A minibinder for a Giardia cyclin

A tryptophan sat in a loop of the target, a cyclin from Giardia intestinalis, just past the end of a helix lined with a phenylalanine and several leucines. Against this surface lay our starting design, a 79-residue minibinder with four helices. Every structure here was predicted, and every verdict on binding was computed from those structures rather than measured.

The target sequence was: MAVDKNTLVAVHYILSDLLRIPINKKLFVRRIGQVAAAATCHENELILAIILLLRALQSNAHITEKNIYYQYFVAITLANSYLYDAQLSLSQWAQSCWVTVEPSKIFGAQLLFLSDVDWDLCVSEADYMEIALCIDLLCEVYA

The starting binder was: MSIDVYRFAERRARGGSPAARYLLKLEDVFRGMSSKTRRALYDFDFDDESSSSSSSSSSSDDEAALERLLRELLREFER

Predicted starting complex, target first:
């Protein structure tokens, strides 16, 4: 089952709160929902990607309201690589994207993202569970 | 709940898993890039699709050069 809409709305709220960047809710849900459905993403990738994106921003990554969707997409691709032995290819990620993009362009974006987080993708269980709980609580409110 | 997956991912990143080896390969690619190439990568707008504009022809040349370099680096990475 693909990630449902209420989960995407919860993720939007949490990202908006943590990053202090205006994020259009309808556009976020549509774009990230498309990626998640096409790539068969789970909540796990979405949560890890939130933490990575926040770490990148705290390390002065260039994240703006224009590029936030693409940066979060890149974070999701990296999260997938960490969670599973069988990774999607860059061509498969390119096919999931809401814009036409070359796999090599995603590769370059991954390199930039990794340099911004100093090649450290370790995430504590406490940080992960905190966000997972927030998503659960928000989804109960939305129901 | 994703506790086991999260703990698994943390262990893979620290324990020399396939994912950790993948990241080391990516870091090698990045560190092997020239300072000029790294600066061009930082200046490149990965989320802007305005390439059909005629007013951006000189930035198109720089974009094309960077795109060729990224394709070459990806080819080396996948070898």

That tryptophan was W119, and the binder's second helix ran past it and along the target's F107, L111 and L114. Helix 1 reached toward target residues L83 and V123 to E125, helix 3 covered the target's Y70 and G108, and helix 4 met its F107. Each variant carried substitutions in the binder and was compared with the baseline, the best design up to that point.

The first variant paired L74S with F77L, and it was a poorer predicted binder. In helix 4, L74 had nestled among the target's L90, P103, S104 and F107, while F77 leaned on that same phenylalanine. The variant could not be placed with confidence. A small polar serine and a leucine probably covered this greasy patch less well, though their effects could not be separated.

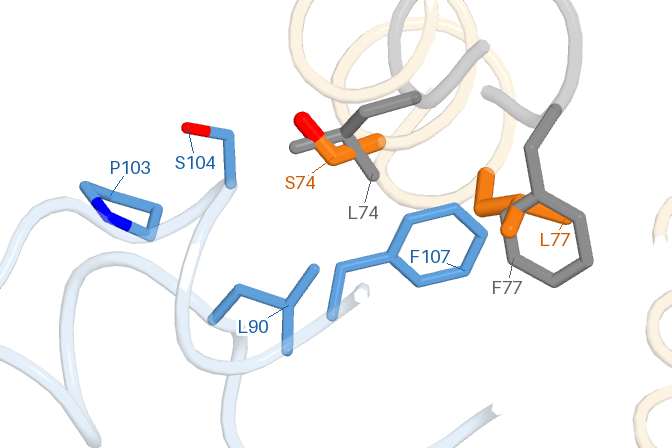
L74S and F77L are shown with target L90, P103, S104 and F107, with old side chains in gray, new ones in orange and target residues in blue. Only one of the repeated predictions is pictured each time, with dashes for its possible hydrogen bonds; a bond that most other predictions lack is treated as absent in the text.

V5I, in helix 1, left predicted binding about where it was. The valine had rested on the target's L83, and in a shifted pose the isoleucine met the target's Y128. Binder R71 gained a salt bridge to target E102, while binder D47 left target Y70. It looked like an even trade, and the baseline stayed.

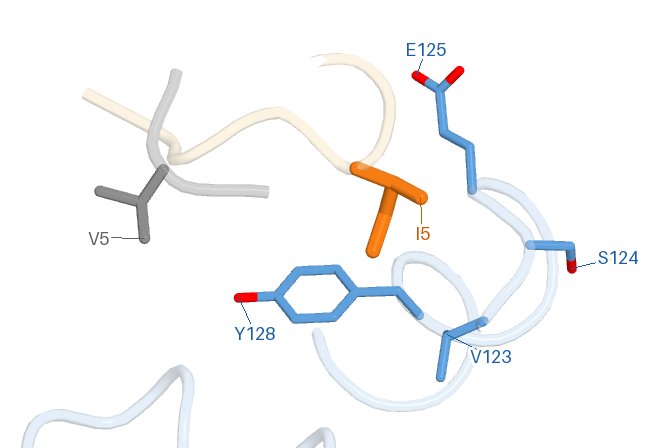
V5I is shown near target V123, S124, E125 and Y128, with the old binder laid onto the new pose.

A19E with M33Y was computed to be unfavorable. A19, in helix 2, had only grazed the target's S81, as the loop residue M33 had grazed its L111. There may have been little room for a charged glutamate or a bulky ring, but no reliable pose emerged to check that.

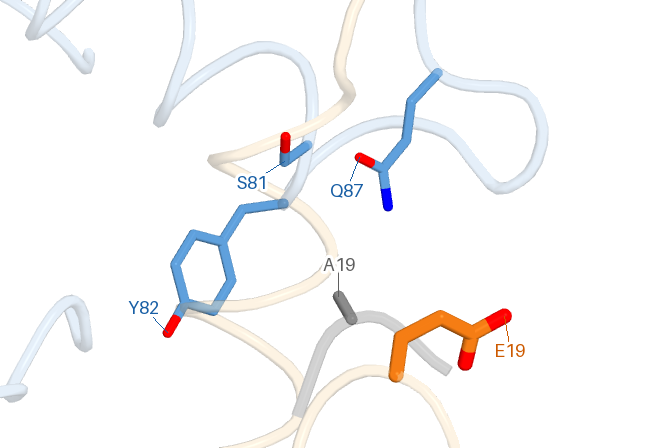
A19E is overlaid on the earlier pose beside target S81, Y82 and Q87.

The combination of L26V and F77Q was less likely to bind, by the model. L26, in helix 2, had lain against the target's F107, L111 and L114, and binder F77 also met F107. The new binding geometry was uncertain. Valine's shorter reach and glutamine's polar amide could each have weakened the hydrophobic cover around that ring.

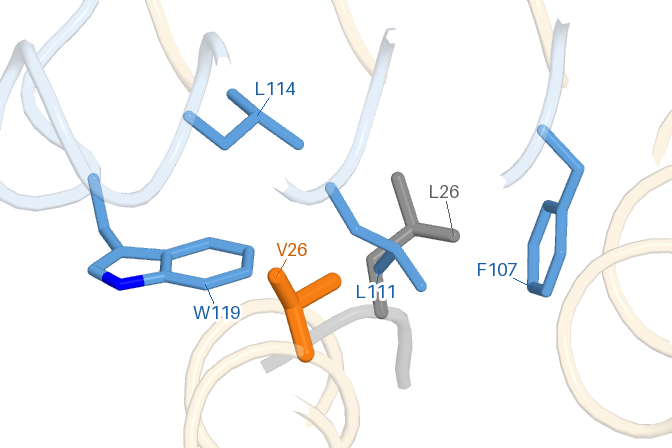
L26V is overlaid on the earlier pose among target F107, L111, L114 and W119.

M1Y and E67W together were expected to hurt. The binder's first residue had no steady partner, and E67, in helix 4, only brushed the target's K105. The variant had no dependable pose, and those sparse contacts did not explain why.

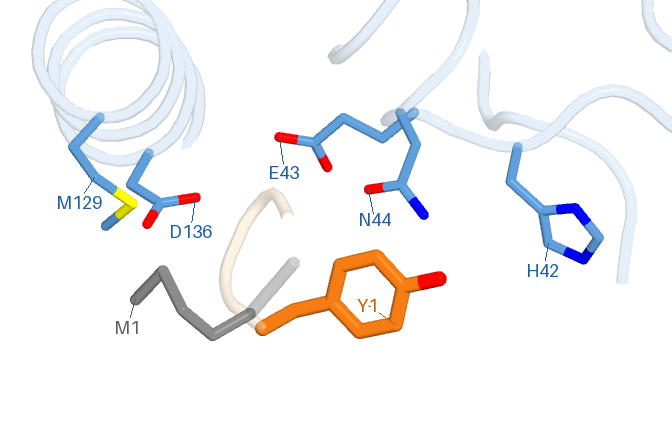
M1Y is overlaid on the earlier pose near target H42, E43, N44, M129 and D136.

F30L, on its own, was predicted to destabilize the complex. From helix 2, the phenylalanine had spanned the target's L111, S115 and W119, and with leucine the binder found no convincing placement. Leucine is hydrophobic too, so the position seemed to need the size or flat face of the ring.

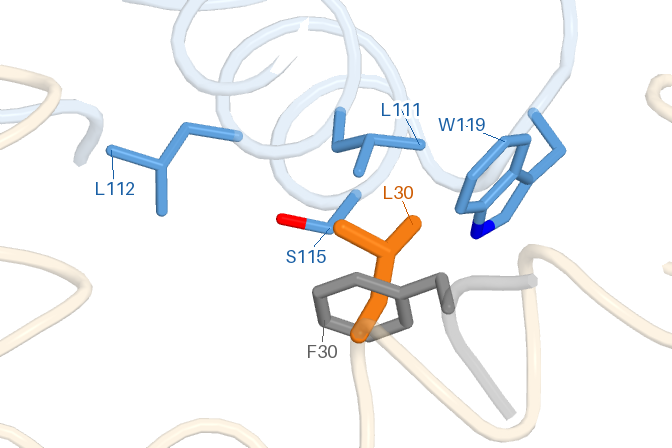
F30L is overlaid on the earlier pose against target L111, L112, S115 and W119.

L23T, also in helix 2, gave a better predicted binder. Leucine had touched the target's Y82, L114 and L121, whereas threonine settled against W119. Elsewhere, binder Y22 met target Q110, and binder E49 and R71 formed salt bridges with target R31 and E102, respectively. The smaller side chain may have let the helix seat more comfortably. This variant became the baseline.

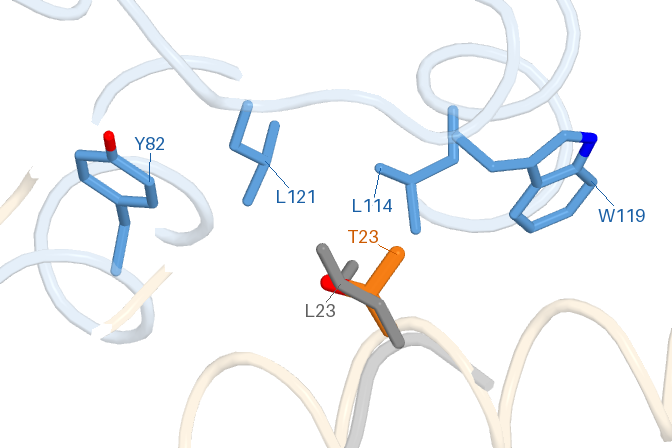
L23T is shown with target Y82, L114, W119 and L121.

On that background, F8R with E10D was computed to be strongly unfavorable. Both sat in helix 1, where F8 had lightly touched the target's L83 and D85, and E10 its Y82. The model could not settle on a pose. Aspartate suits a helix less well than glutamate, which may have mattered, but the contacts gave no clear answer.

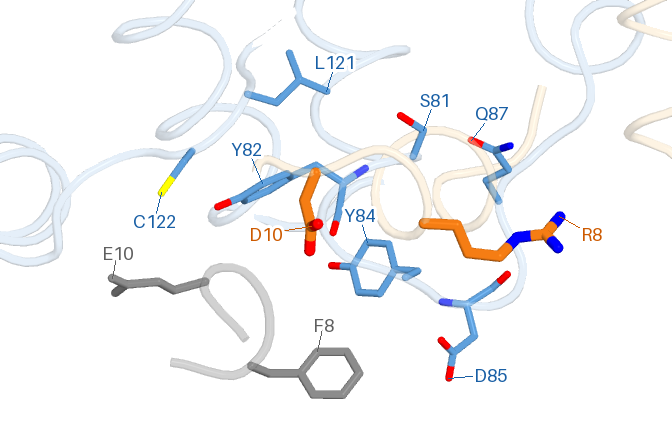
F8R and E10D are overlaid on the earlier pose near target Y82, Y84, D85 and C122.

A9W with A13M made a much poorer predicted binder. In helix 1, A9 had sat against the target's Y82 and hydrogen-bonded to it through the backbone, while A13 had no lasting contact. No trustworthy pose remained. Perhaps the large, rigid indole could not be accommodated, although the methionine could have contributed.

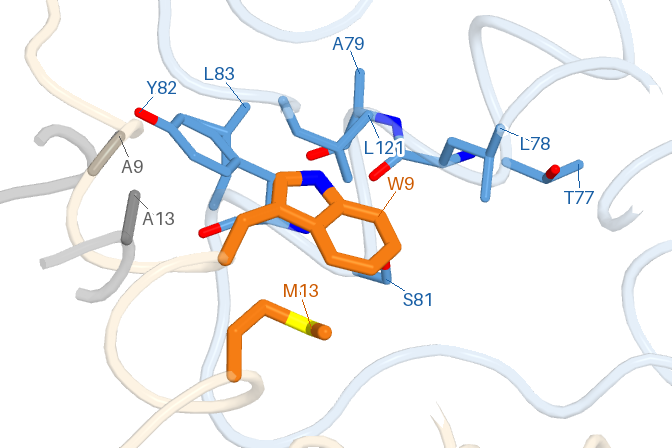
A9W and A13M are overlaid on the earlier pose near target L78, S81, Y82, L83 and L121.

The single substitution F46M was expected to hurt badly. This helix 3 ring had fitted among the target's Y70, K105, G108 and A109, and with methionine the binder's placement became uncertain. Glycine and alanine leave a shallow hollow on a helix surface, which a broad ring probably filled better than a slender, flexible chain.

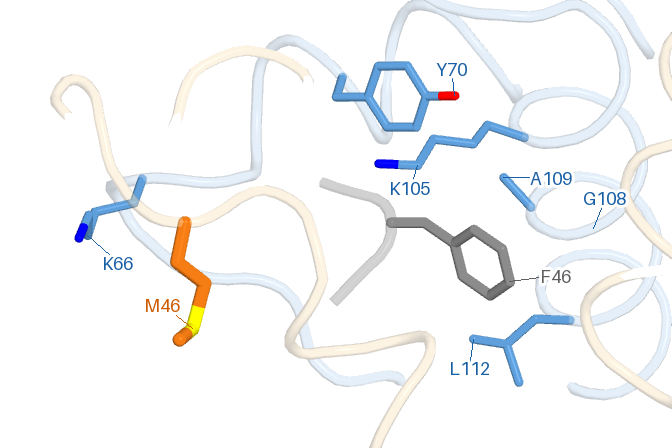
F46M is overlaid on the earlier pose with target Y70, K105, G108 and A109.

With S51K and L70V, the design was far less likely to bind, by the model. S51 lay in a loop without a regular target partner, while L70, in helix 4, had rested on the target's G108. The variant lacked a reliable pose. Valine's shorter reach and weaker preference for helices offered a plausible cause, but the added lysine could not be excluded.

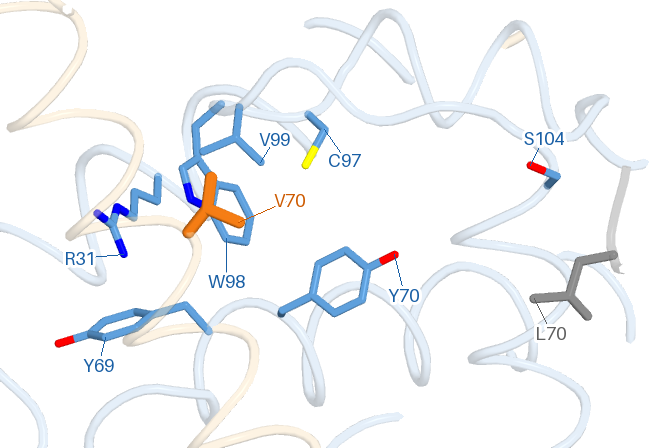
L70V is overlaid on the earlier pose with target Y69, Y70, W98 and S104.

A9L with F44Y was predicted to stabilize the complex greatly. The pose shifted: position 9 gave up the target's Y82 and just brushed W119, and the binder's M1, V5 and F8 came to rest on the target's W119, D120 and C122, respectively. In helix 3, Y44 touched target K105 more lightly than phenylalanine had, and nearby D47 left target Y70. The gain seemed to come from helix 1 settling along the tryptophan's loop, more than from contacts made by either new side chain. Neither substitution was tested alone, and both entered the baseline.

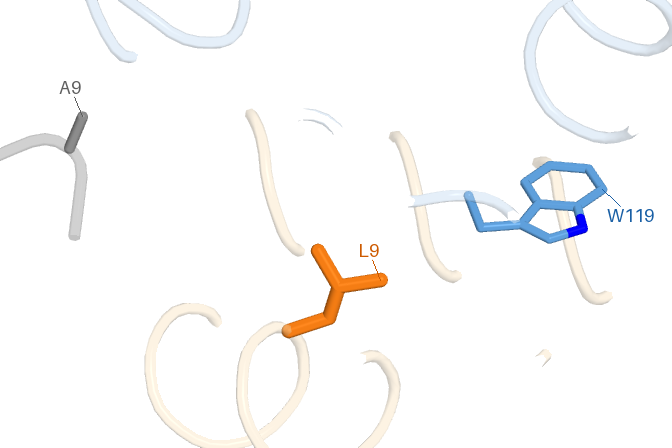
A9L is shown beside target W119, with the old binder laid onto the new pose.

Next came F8R with D45V, which was computed to be favorable. Position 8 exchanged its contact with the target's C122 for a salt bridge to D120. In helix 3, where aspartate had lacked a steady partner, valine lay against the target's K105, G108 and A109, a surface suited to a small nonpolar group. Binder R12, T23 and Y42 picked up contacts, while V29 and L41 shed some. Recall that F8R had fared badly earlier, with a different companion and a different starting pose, so context apparently mattered. Both substitutions were carried forward.

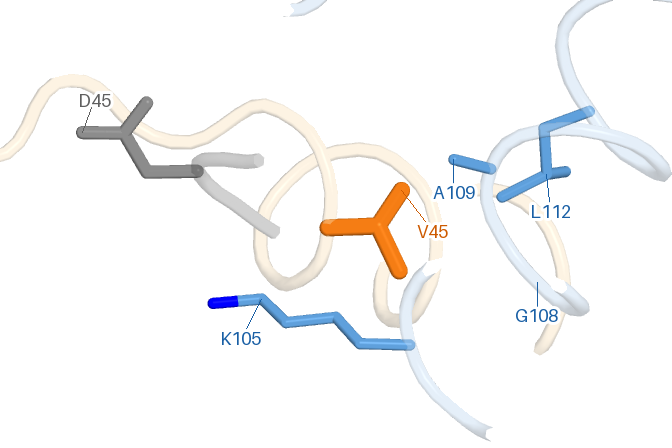
D45V is shown with target K105, G108, A109 and L112, with the old binder laid onto the new pose.

L26F produced a far poorer predicted binder. The ring kept leucine's contacts with the target's F107 and L111 and added W119, and binder P18 and Y22 gained contacts too. But binder M1 and V5 came off W119, and S2 lost its backbone hydrogen bond to target D118. Extra bulk in helix 2 seemed to improve local packing at the expense of the binder's amino terminus.

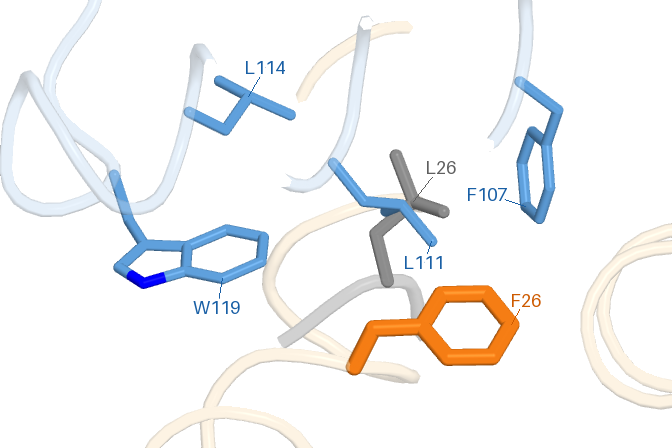
L26F is shown among target F107, L111, L114 and W119.

V29I was computed to be roughly neutral. Valine, in helix 2, had rested on the target's L111, whereas isoleucine only skimmed F107 and L111, and binder A19 lost its packing against target D85. The extra carbon appeared to offer nothing, and the baseline kept valine.

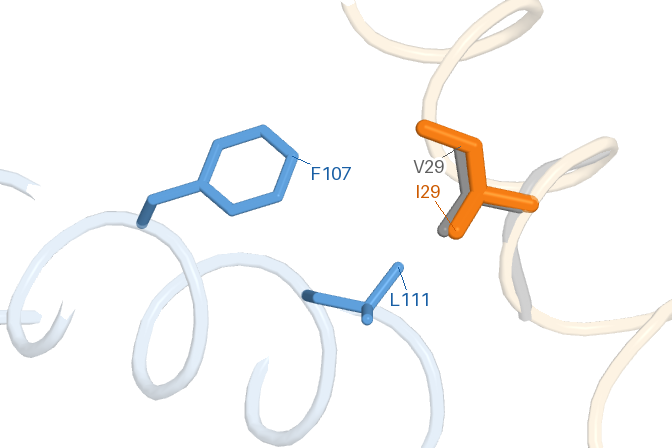
V29I is shown beside target F107 and L111.

Together, L41V and D47G were predicted to destabilize the complex severely. L41, in helix 3, had made only glancing contact with the target's L112, and D47, in the following loop, had no stable partner. The variant could not be positioned reliably. Lost contacts hardly explained this, though glycine may have loosened the backbone next to the binder's F46.

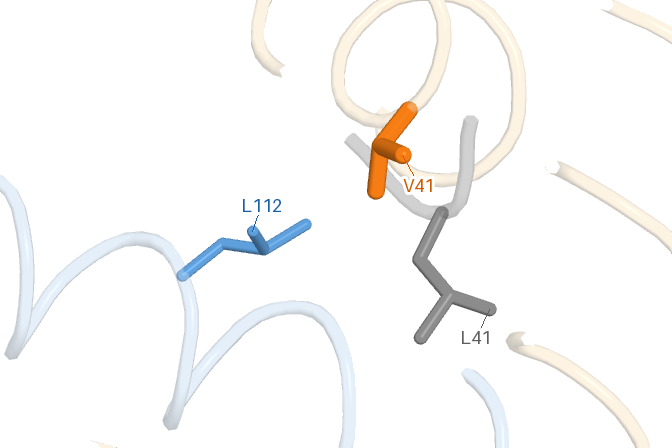
L41V is shown beside target L112.

V5I with Y6G was expected to hurt a great deal. V5 had lain on the target's W119 and D120, while Y6 had no consistent contact. In a shifted pose, I5 moved to the target's N44 and Y128, and G6 grazed its E125. The binder's M1, S2 and R8 lost their holds on the target's W119, D118 and D120. Since V5I had been neutral in the original design, glycine weakening helix 1 was a reasonable suspicion, but isoleucine was never tried alone on this baseline.

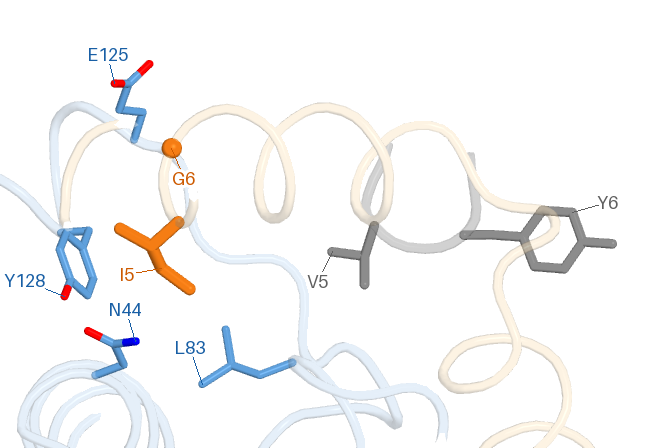
V5I and Y6G are shown with target N44, L83, E125 and Y128, with the old binder laid onto the new pose.

R8K with L41T was about as likely to bind as the baseline, by the model. Lysine did not keep arginine's salt bridge to the target's D120, while threonine sat more closely on its L112. Binder V29 regained target F107 and binder R71 paired with target E102, but binder E67 lost its hydrogen bond to target S104 and approached the like-charged E102. Gains and losses apparently balanced, and neither substitution was kept.

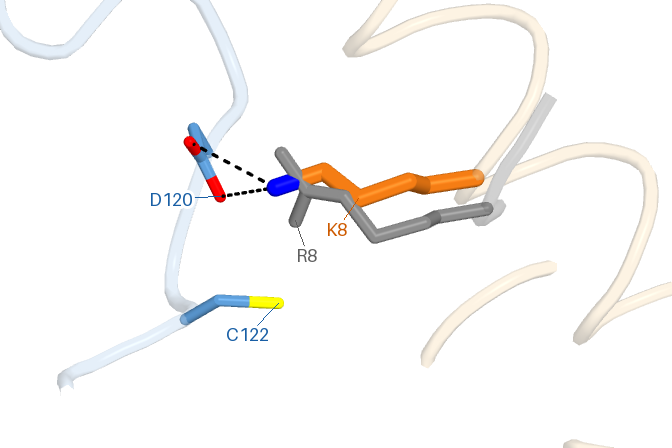
R8K is shown near target D120 and C122.

The best design overall therefore carried F8R, A9L, L23T, F44Y and D45V. It was a far better predicted binder than the starting design, with a confidently modelled interface.

Its sequence was: MSIDVYRRLERRARGGSPAARYTLKLEDVFRGMSSKTRRALYDYVFDDESSSSSSSSSSSDDEAALERLLRELLREFER

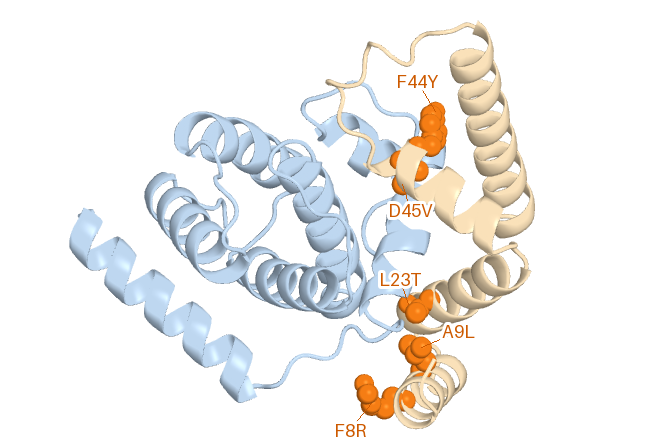
The whole final complex is shown with the target in pale blue, the binder in pale orange and the side chains that differ from the start as orange spheres.

So what did this target want from a binder? The predictions favored well-fitted hydrophobic cover along its helix from F107 to L114. On the binder, that meant phenylalanine at 30, against target L111 and W119, and at 46, against target Y70 and A109. It meant leucine at 26, where a ring was unfavorable, as was valine in a paired substitution. Paired substitutions also argued, less directly, for keeping the binder's L70, L74 and F77 around target S104 and F107.

Around that core, the predictions favored a small threonine at binder position 23 and a pose that laid M1, S2 and V5 along the target's D118 to D120 loop. Leucine at 9 with tyrosine at 44 was favored as a pair, as was arginine at 8 with valine at 45, although the arginine's salt bridge appeared replaceable. Position 29 accepted either valine or isoleucine. What the predictions advised against was trading the core rings for aliphatic chains, adding bulk that displaced the binder's amino terminus from the target's W119 and, more tentatively, putting polar side chains beside the target's F107 or glycine at binder positions 6 and 47.